The target is an EthD family reductase from a Thermoproteota archaeon.

Target sequence: MYKIFVIYPKPSNVQSFDEHYEKVHIELVKRLPKLKKLRINKIIGTPTGEAEYYLIAELLFDSKQDLETALNSKEMKEAARDAMKISEGKMKVFFAEEYEKV

Starting nanobody, numbered sequentially along the chain: QVQLQESGGGLVQPGGSLRLSCIASGRTSSLHNLGWFRQVPGKERTFVSGISTLFDVTYYVNSVKGRFTISRDRAKNTVYLQMNSLKPEDTAVYYCAASELNSSNEYWGQGTQVTVSS

Folding the sequences together gives this model.
Amino acid sequence: MYKIFVIYPKPSNVQSFDEHYEKVHIELVKRLPKLKKLRINKIIGTPTGEAEYYLIAELLFDSKQDLETALNSKEMKEAARDAMKISEGKMKVFFAEEYEKV
Amino acid sequence: QVQLQESGGGLVQPGGSLRLSCIASGRTSSLHNLGWFRQVPGKERTFVSGISTLFDVTYYVNSVKGRFTISRDRAKNTVYLQMNSLKPEDTAVYYCAASELNSSNEYWGQGTQVTVSS
């Protein structure tokens, strides 16, 4: 599968961030075309203590083409605008191909 | 390896306008998040407006929405902040900021003073 990682820095107000993410942002992400799954990872720390990043979202797609379709969609523009709001313009974005080993 | 230089600050009356410019130099092709922050003495630097070039969107904090416009001239590697209907509460040092898409690198200008006073 292919994915978009969206990485959020620790917000100024964690409670406000969490409430908005759950009530508003997730609903915007669910509207993305071709999205198969959304995984949400709250970072609980690092080996040396607190993390500078707070949340990693994984947006999963069946193919690279599906990822590109979503990336270029109007729905993505709305989700990205909201992400800029809650990340204060500091979110990081990566594209990845996922594979598993046993 | 990226340098940012602001200009265009100054003293203006309430209701007036200013246009800030931020010229980027160096290896600018990797820059993705471009924006403006402002700082009042004794307070933390706060986000004002930004451009995401990946998603082709702009964002404004509520206190400036409808009054400020952010834009970019890619050919000149310049980001602008057009500030209209200025209020005394807009008085601050304004900083240009840029970040790379896939790293922790952030770049900041030296700041330009904006003073709105009658």

Every structure described here, and every gain, loss or lack of effect, is computed rather than measured.

## Round 1: Y59N

The swap Y59N, in the binder's CDR2, is predicted to destabilize the complex severely. Tyr59 lies against Arg81, Met84 and Lys85 on a target helix, whereas with Asn59 the binder cannot be placed reliably. Asparagine is probably too small to replace a ring covering methionine and the hydrocarbon stems of arginine and lysine. The starting design remains the baseline.

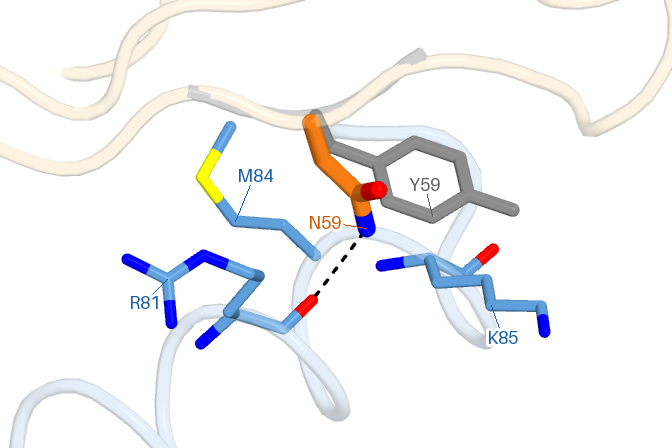
Y59N is shown with the old side chain in gray, the new one in orange, and target residues Arg81, Met84 and Lys85 in blue. Dashes in these pictures mark polar contacts in a single prediction; the description keeps to bonds found in a majority of the models.

## Round 2: S30N

S30N, in CDR1, ranks about level with the baseline and is not kept. Neither serine nor asparagine makes lasting contact with the target here, so exchanging these small polar residues presumably matters little.

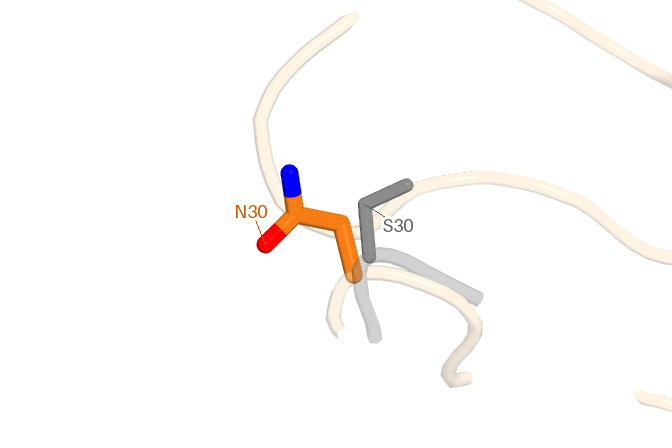
S30N is shown with no target residue near enough to draw.

## Round 3: S52N

S52N, in CDR2, is predicted to improve binding and enters the baseline. Both side chains rest against target Met84. Elsewhere, binder Ser99 gains a hydrogen bond to target Lys92, while binder Asn33 loses its bond to the backbone of target Gly89. The larger residue may shift the fit a little, but these contacts do not clearly explain the gain.

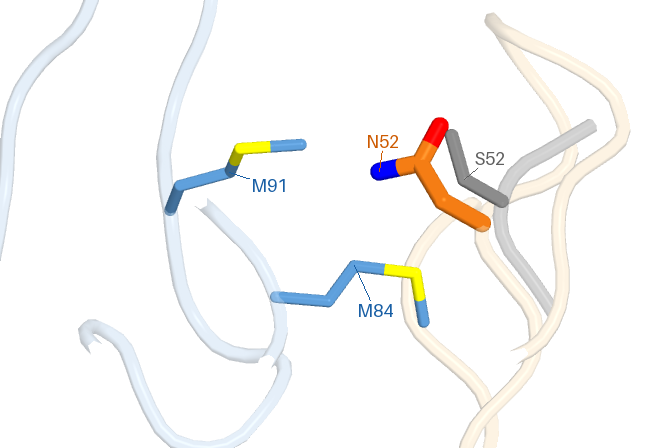
S52N appears beside target Met84 and Met91.

## Round 4: S99F

With S99F in CDR3, predicted binding is essentially unchanged. Serine's hydrogen bond to target Lys92 gives way to ring packing against the target loop at Gly89 and Lys90. Binder Asn33 switches its hydrogen bond from the backbone of target Met91 to that of Gly89, binder Phe37 moves from target Lys90 to Glu88, and binder Leu54 leaves target Val93. Gains and losses appear to cancel, and the baseline keeps Ser99.

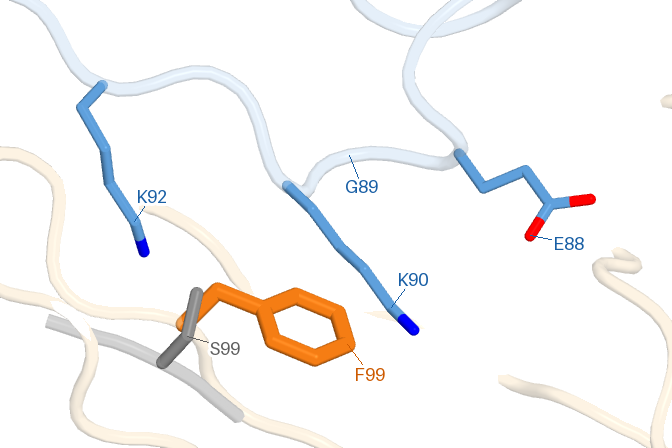
S99F is drawn with target Glu88, Gly89, Lys90 and Lys92.

## Round 5: F55Y and E100Q

Combining F55Y in CDR2 with E100Q in CDR3 is expected to give a much weaker binder, so neither is kept. In the baseline, Phe55 nestles among target Leu71, Met76, Ala80, Met91 and Val93, and the backbones of Phe55 and Glu100 hydrogen-bond to target Lys77 and Lys92, respectively. The variant has no dependable binding geometry. Burying a tyrosine hydroxyl among nonpolar residues is a plausible cost, though the paired swaps prevent assigning blame.

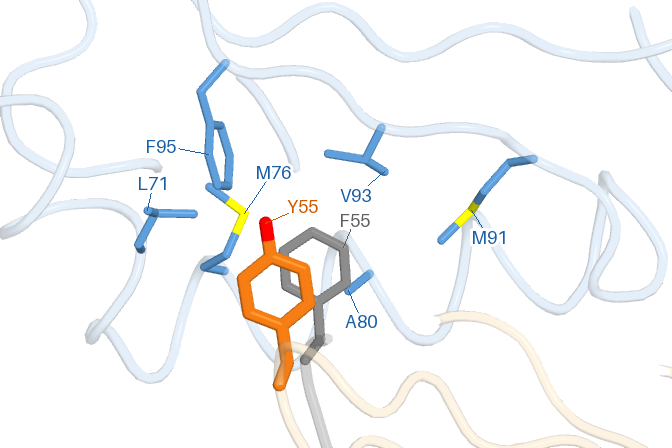
F55Y is shown among target Leu71, Met76, Ala80, Met91, Val93 and Phe95.

## Round 6: S104P

The CDR3 swap S104P leaves the ranking about where it was. Ser104 sits against target Tyr53, while proline only grazes Glu52, Tyr53 and Lys92. Binder Asn33 regains its bond to target Gly89, and binder Ser99 loses its bond to target Lys92. The loop seems to accept a rigid residue without profiting from it, and the baseline stands.

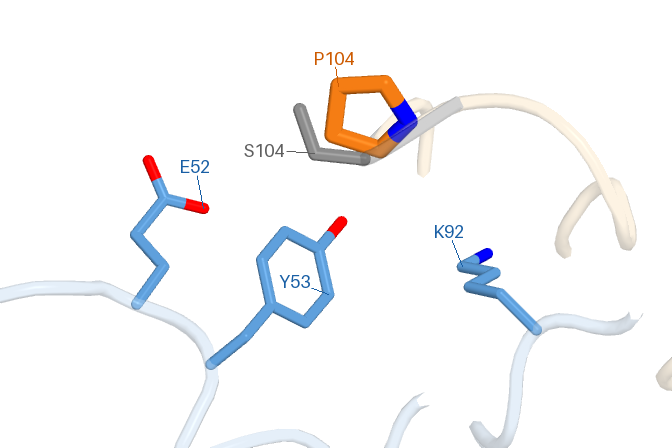
S104P appears near target Glu52, Tyr53 and Lys92.

## Round 7: N52W and Y59Q

Together, the CDR2 swaps N52W and Y59Q rank far worse and are discarded. Asn52 and Tyr59 both touch target Met84, with the tyrosine also covering Arg81 and Lys85, and after the swaps no convincing complex emerges. Losing the tyrosine ring could be enough, as round 1 suggests, but the bulky tryptophan may also crowd the helix.

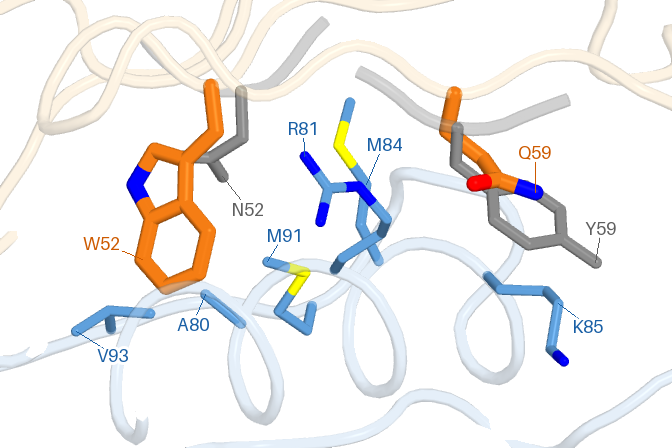
N52W and Y59Q are drawn with target Ala80, Arg81, Met84, Lys85, Met91 and Val93.

## Round 8: L101A and S104P

Pairing L101A with S104P in CDR3 is predicted neither to stabilize nor to destabilize the complex. Leu101 leans on target Val93, whereas alanine merely brushes Lys92 and Phe94. Pro104 repeats its glancing contacts, and binder Ser99 again loses its bond to target Lys92. Since S104P alone is neutral, the leucine side chain appears dispensable. Neither swap carries forward.

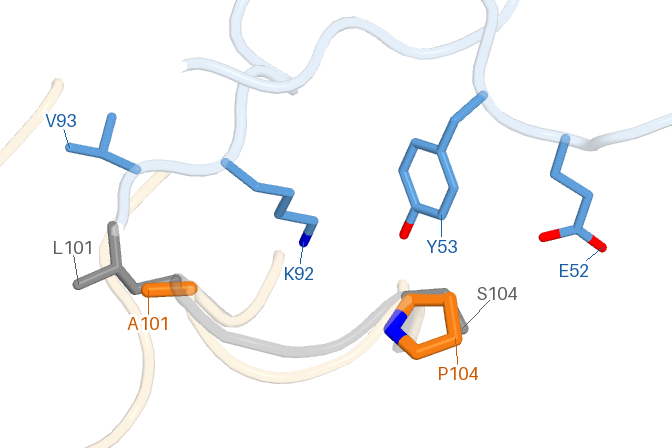
L101A and S104P are shown with target Glu52, Tyr53, Lys92 and Val93.

## Round 9: Y59E and L101M

Y59E in CDR2 and L101M in CDR3 are jointly predicted to impair binding, leaving the baseline unchanged. Glu59 still reaches target Arg81 and Lys85 but gives up Met84. Met101 retains leucine's contact with target Val93, and binder Asn52 picks up target Met91. The lost Met84 packing is the likelier cause. Attraction between glutamate and its positive neighbors might explain why the drop is smaller than with Y59N.

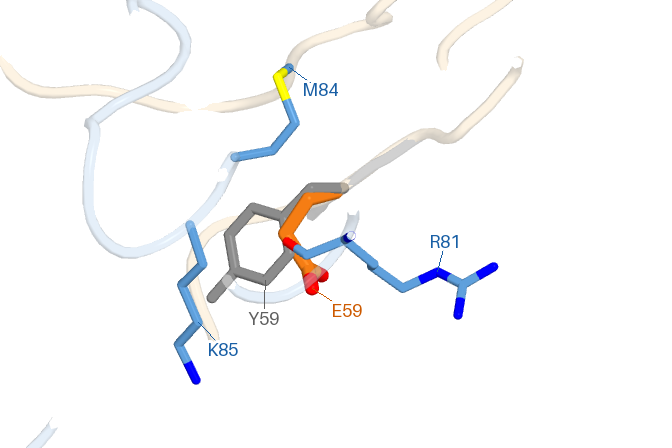
Y59E appears beside target Arg81, Met84 and Lys85.

## Round 10: L54F and S99F

L54F in CDR2, combined with S99F in CDR3, is predicted to stabilize the complex, and both join the baseline. Leu54 touches target Val93 and Phe95, while Phe54 contacts only Phe95. Phe99 trades serine's bond to target Lys92 for packing against Lys90. Binder Asn33 switches from target Met91 to Gly89, and binder Phe37 and Phe55 lose target Lys90 and Leu71, respectively.

S99F alone is neutral on the same baseline, which points to L54F as the useful addition, at least alongside Phe99. Favorable contact between the aromatic rings of binder Phe54 and target Phe95 is a reasonable explanation.

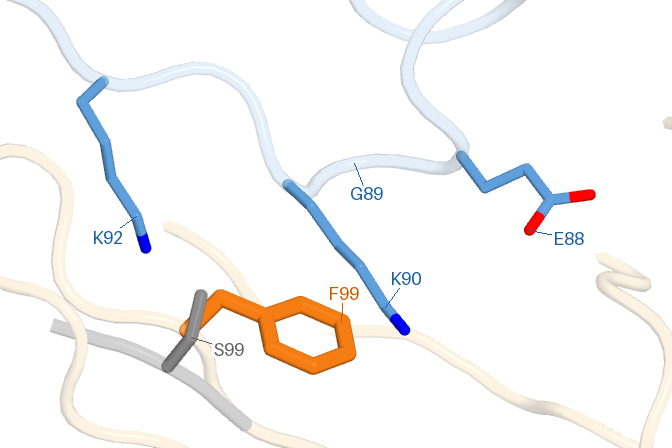
S99F is shown alongside target Glu88, Gly89, Lys90 and Lys92.

## Round 11: N33D

N33D, in CDR1, is predicted to impair binding sharply and is dropped. Asn33 hydrogen-bonds to the backbone of target Gly89. Aspartate stays against Gly89 without that bond, and binder Tyr59 loses target Arg81. Although similar in shape, aspartate lacks the amide hydrogens that asparagine can donate to a backbone carbonyl. Its negative charge may also be unwelcome near target Glu88.

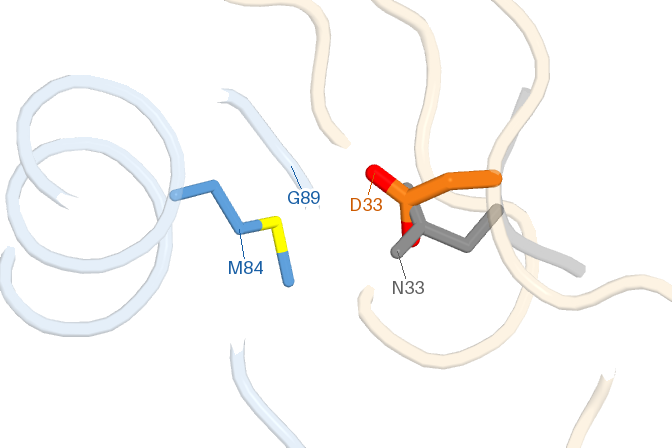
N33D is drawn with target Met84 and Gly89.

## Round 12: V57W and N102M

The design with V57W in CDR2 and N102M in CDR3 ranks worse, so the baseline holds. Val57 fits against target Lys77, Ala80 and Arg81. Tryptophan leaves Arg81 and extends to Leu71 and Met76, while Met102 preserves asparagine's contact with target Phe94.

Binder Phe55 loses target Met76 and Ala80, and binder Phe54 loses target Phe95, suggesting that tryptophan displaces its aromatic neighbors. New hydrogen bonds from binder His32 and Asn33 to the target backbone at Val93 and Met91 apparently do not compensate.

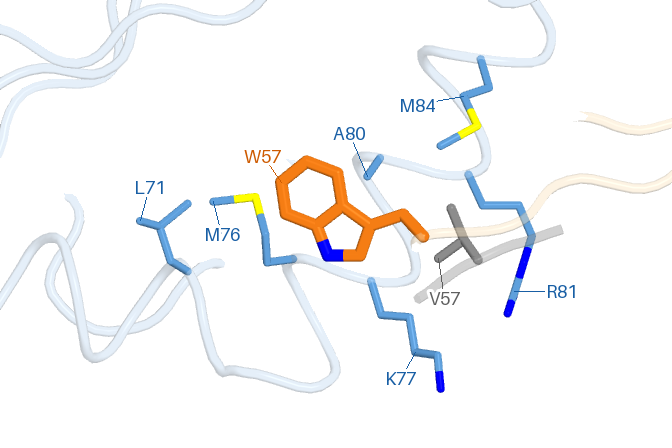
V57W is shown among target Leu71, Met76, Lys77, Ala80, Arg81 and Met84.

## Round 13: T58I and Y59K

A far weaker binder is expected from the CDR2 swaps T58I and Y59K, and neither is retained. In the baseline, Thr58 bonds through its backbone to target Arg81, and Tyr59 covers Arg81, Met84 and Lys85. The variant's position on the target is uncertain. Lysine removes the ring and brings positive charge to an already positive patch, which probably hurts, though isoleucine may contribute.

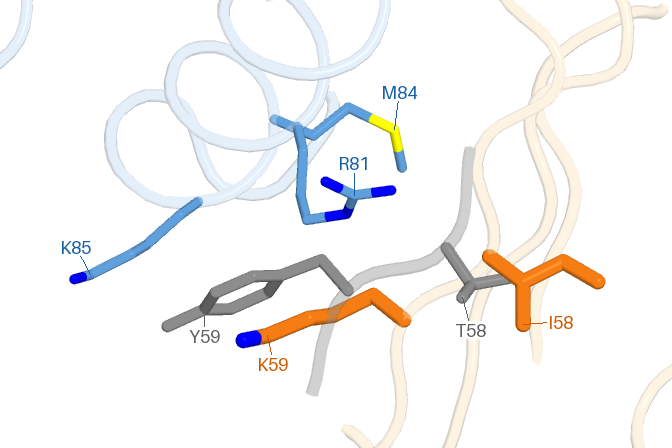
T58I and Y59K appear with target Arg81, Met84 and Lys85.

## Round 14: N33H and V57Q

N33H in CDR1 plus V57Q in CDR2 is predicted to destabilize the complex greatly, and both are set aside. His33 touches target Met84 and Gly89 but lacks asparagine's hydrogen bond. Gln57 contacts target Lys77 and bonds to its backbone, while losing valine's packing against Ala80 and Arg81.

The salt bridge from binder Asp56 to target Lys77 also disappears, and binder Phe54 and Phe55 lose target Phe95 and Val93, respectively. Either larger side chain could be upsetting a close fit.

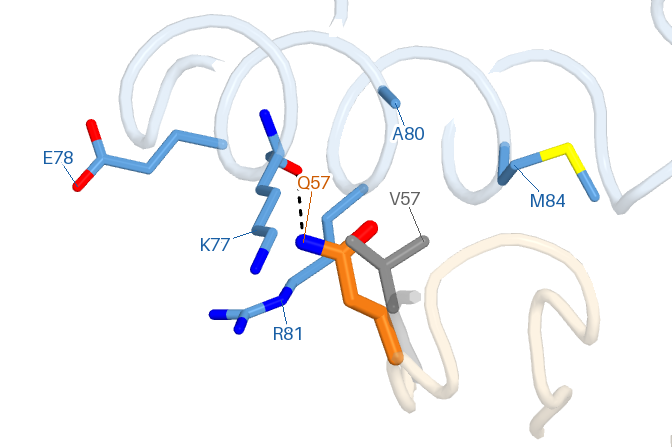
V57Q is drawn with target Lys77, Glu78, Ala80, Arg81 and Met84.

## Round 15: T58Q

T58Q, in CDR2, makes no appreciable difference to predicted binding and is not adopted. The hydrogen bond to target Arg81 comes from the binder's backbone and survives, which probably explains the tolerance. Binder Phe37 gains contact with target Glu88 without evident benefit.

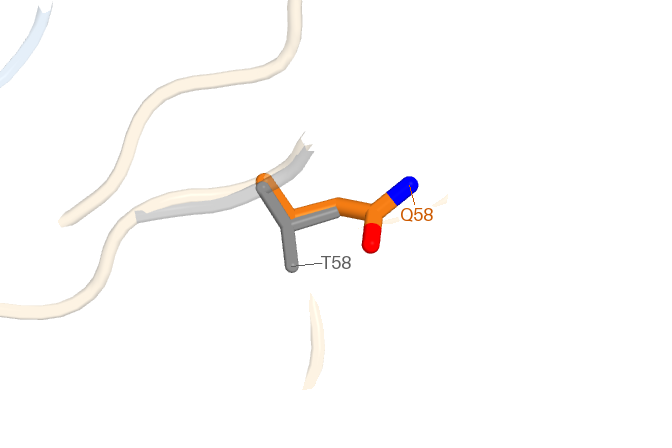
T58Q is shown without target residues, as none lies close enough to draw.

## Round 16: E100K

The CDR3 charge reversal E100K ranks about the same, and the baseline keeps glutamate. Both residues bond to target Lys92 through their backbone, and binder Phe37 again picks up target Glu88. A glutamate near a lysine can look important, but here the side-chain charge seems to contribute little.

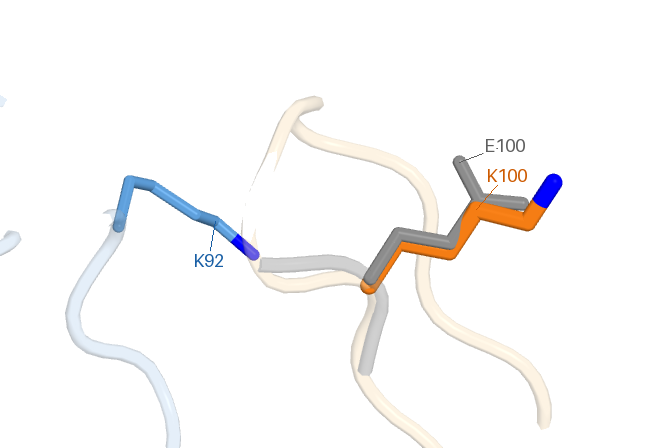
E100K appears beside target Lys92.

## Round 17: L101M and N102S

With L101M and N102S in CDR3, the design is expected to be a stronger binder and becomes the baseline. Met101 keeps leucine's backbone-to-backbone hydrogen bond with target Val93. Ser102 only skims target Phe94, which asparagine rests against, and binder Phe99 gains contact with target Gly89. The loop may settle more comfortably, but the contacts offer little explanation, and neither swap can be credited alone.

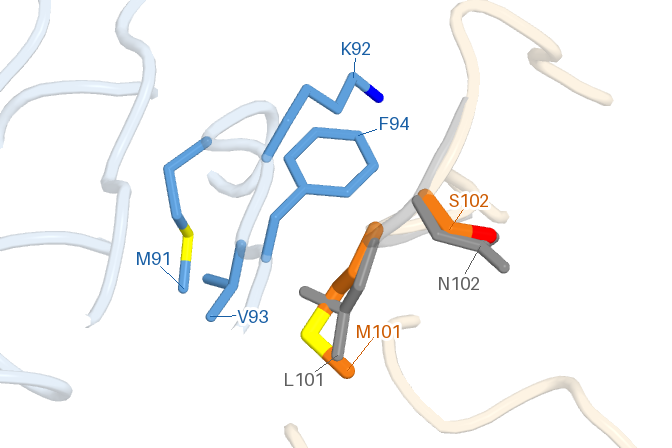
L101M and N102S are shown with target Met91, Lys92, Val93 and Phe94.

## The resulting design

The best design carries S52N, L54F, S99F, L101M and N102S. It ranks far better than the starting nanobody, and its interface is modelled with confidence.

Final sequence: QVQLQESGGGLVQPGGSLRLSCIASGRTSSLHNLGWFRQVPGKERTFVSGINTFFDVTYYVNSVKGRFTISRDRAKNTVYLQMNSLKPEDTAVYYCAAFEMSSSNEYWGQGTQVTVSS

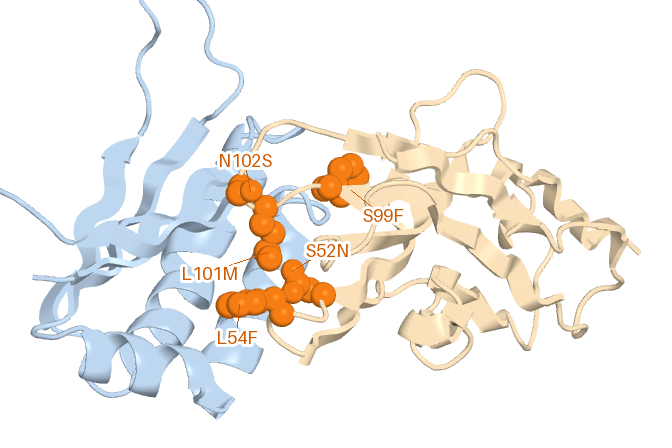
The whole final complex shows the target in pale blue and the binder in pale orange, with side chains that differ from the start as orange spheres.

## What this target wants

Against the target's helical surface, the predictions favor a CDR2 with closely fitting aromatic and nonpolar side chains. Binder Tyr59 covers target Arg81, Met84 and Lys85, compact Val57 sits by target Ala80, and Phe55 meets target Met76, Ala80 and Val93. Binder Phe54 adds aromatic contact with target Phe95, and Asp56 supplies a negative partner for target Lys77. Asparagine is favored over serine at binder position 52, for unclear reasons.

At the target's loop, the favored arrangement has binder Asn33 hydrogen-bonding to Gly89, binder Phe99 covering Gly89 and Lys90, and framework Phe37 and Phe47 against Glu88. Binder Glu106 also forms a salt bridge with target Lys90. Along the target's strand, binder positions 100, 101 and 103 hold Lys92 and Val93 through backbone hydrogen bonds, and Met101 with Ser102 is the preferred pair tested. Binder positions 30, 58, 100 and 104 each tolerate a swap.

The predictions argue against replacing Tyr59 or sacrificing the Asn33 hydrogen bond altogether. On the less direct evidence of paired swaps, they also discourage a hydroxyl on the ring at binder position 55 and large side chains at 52 or 57.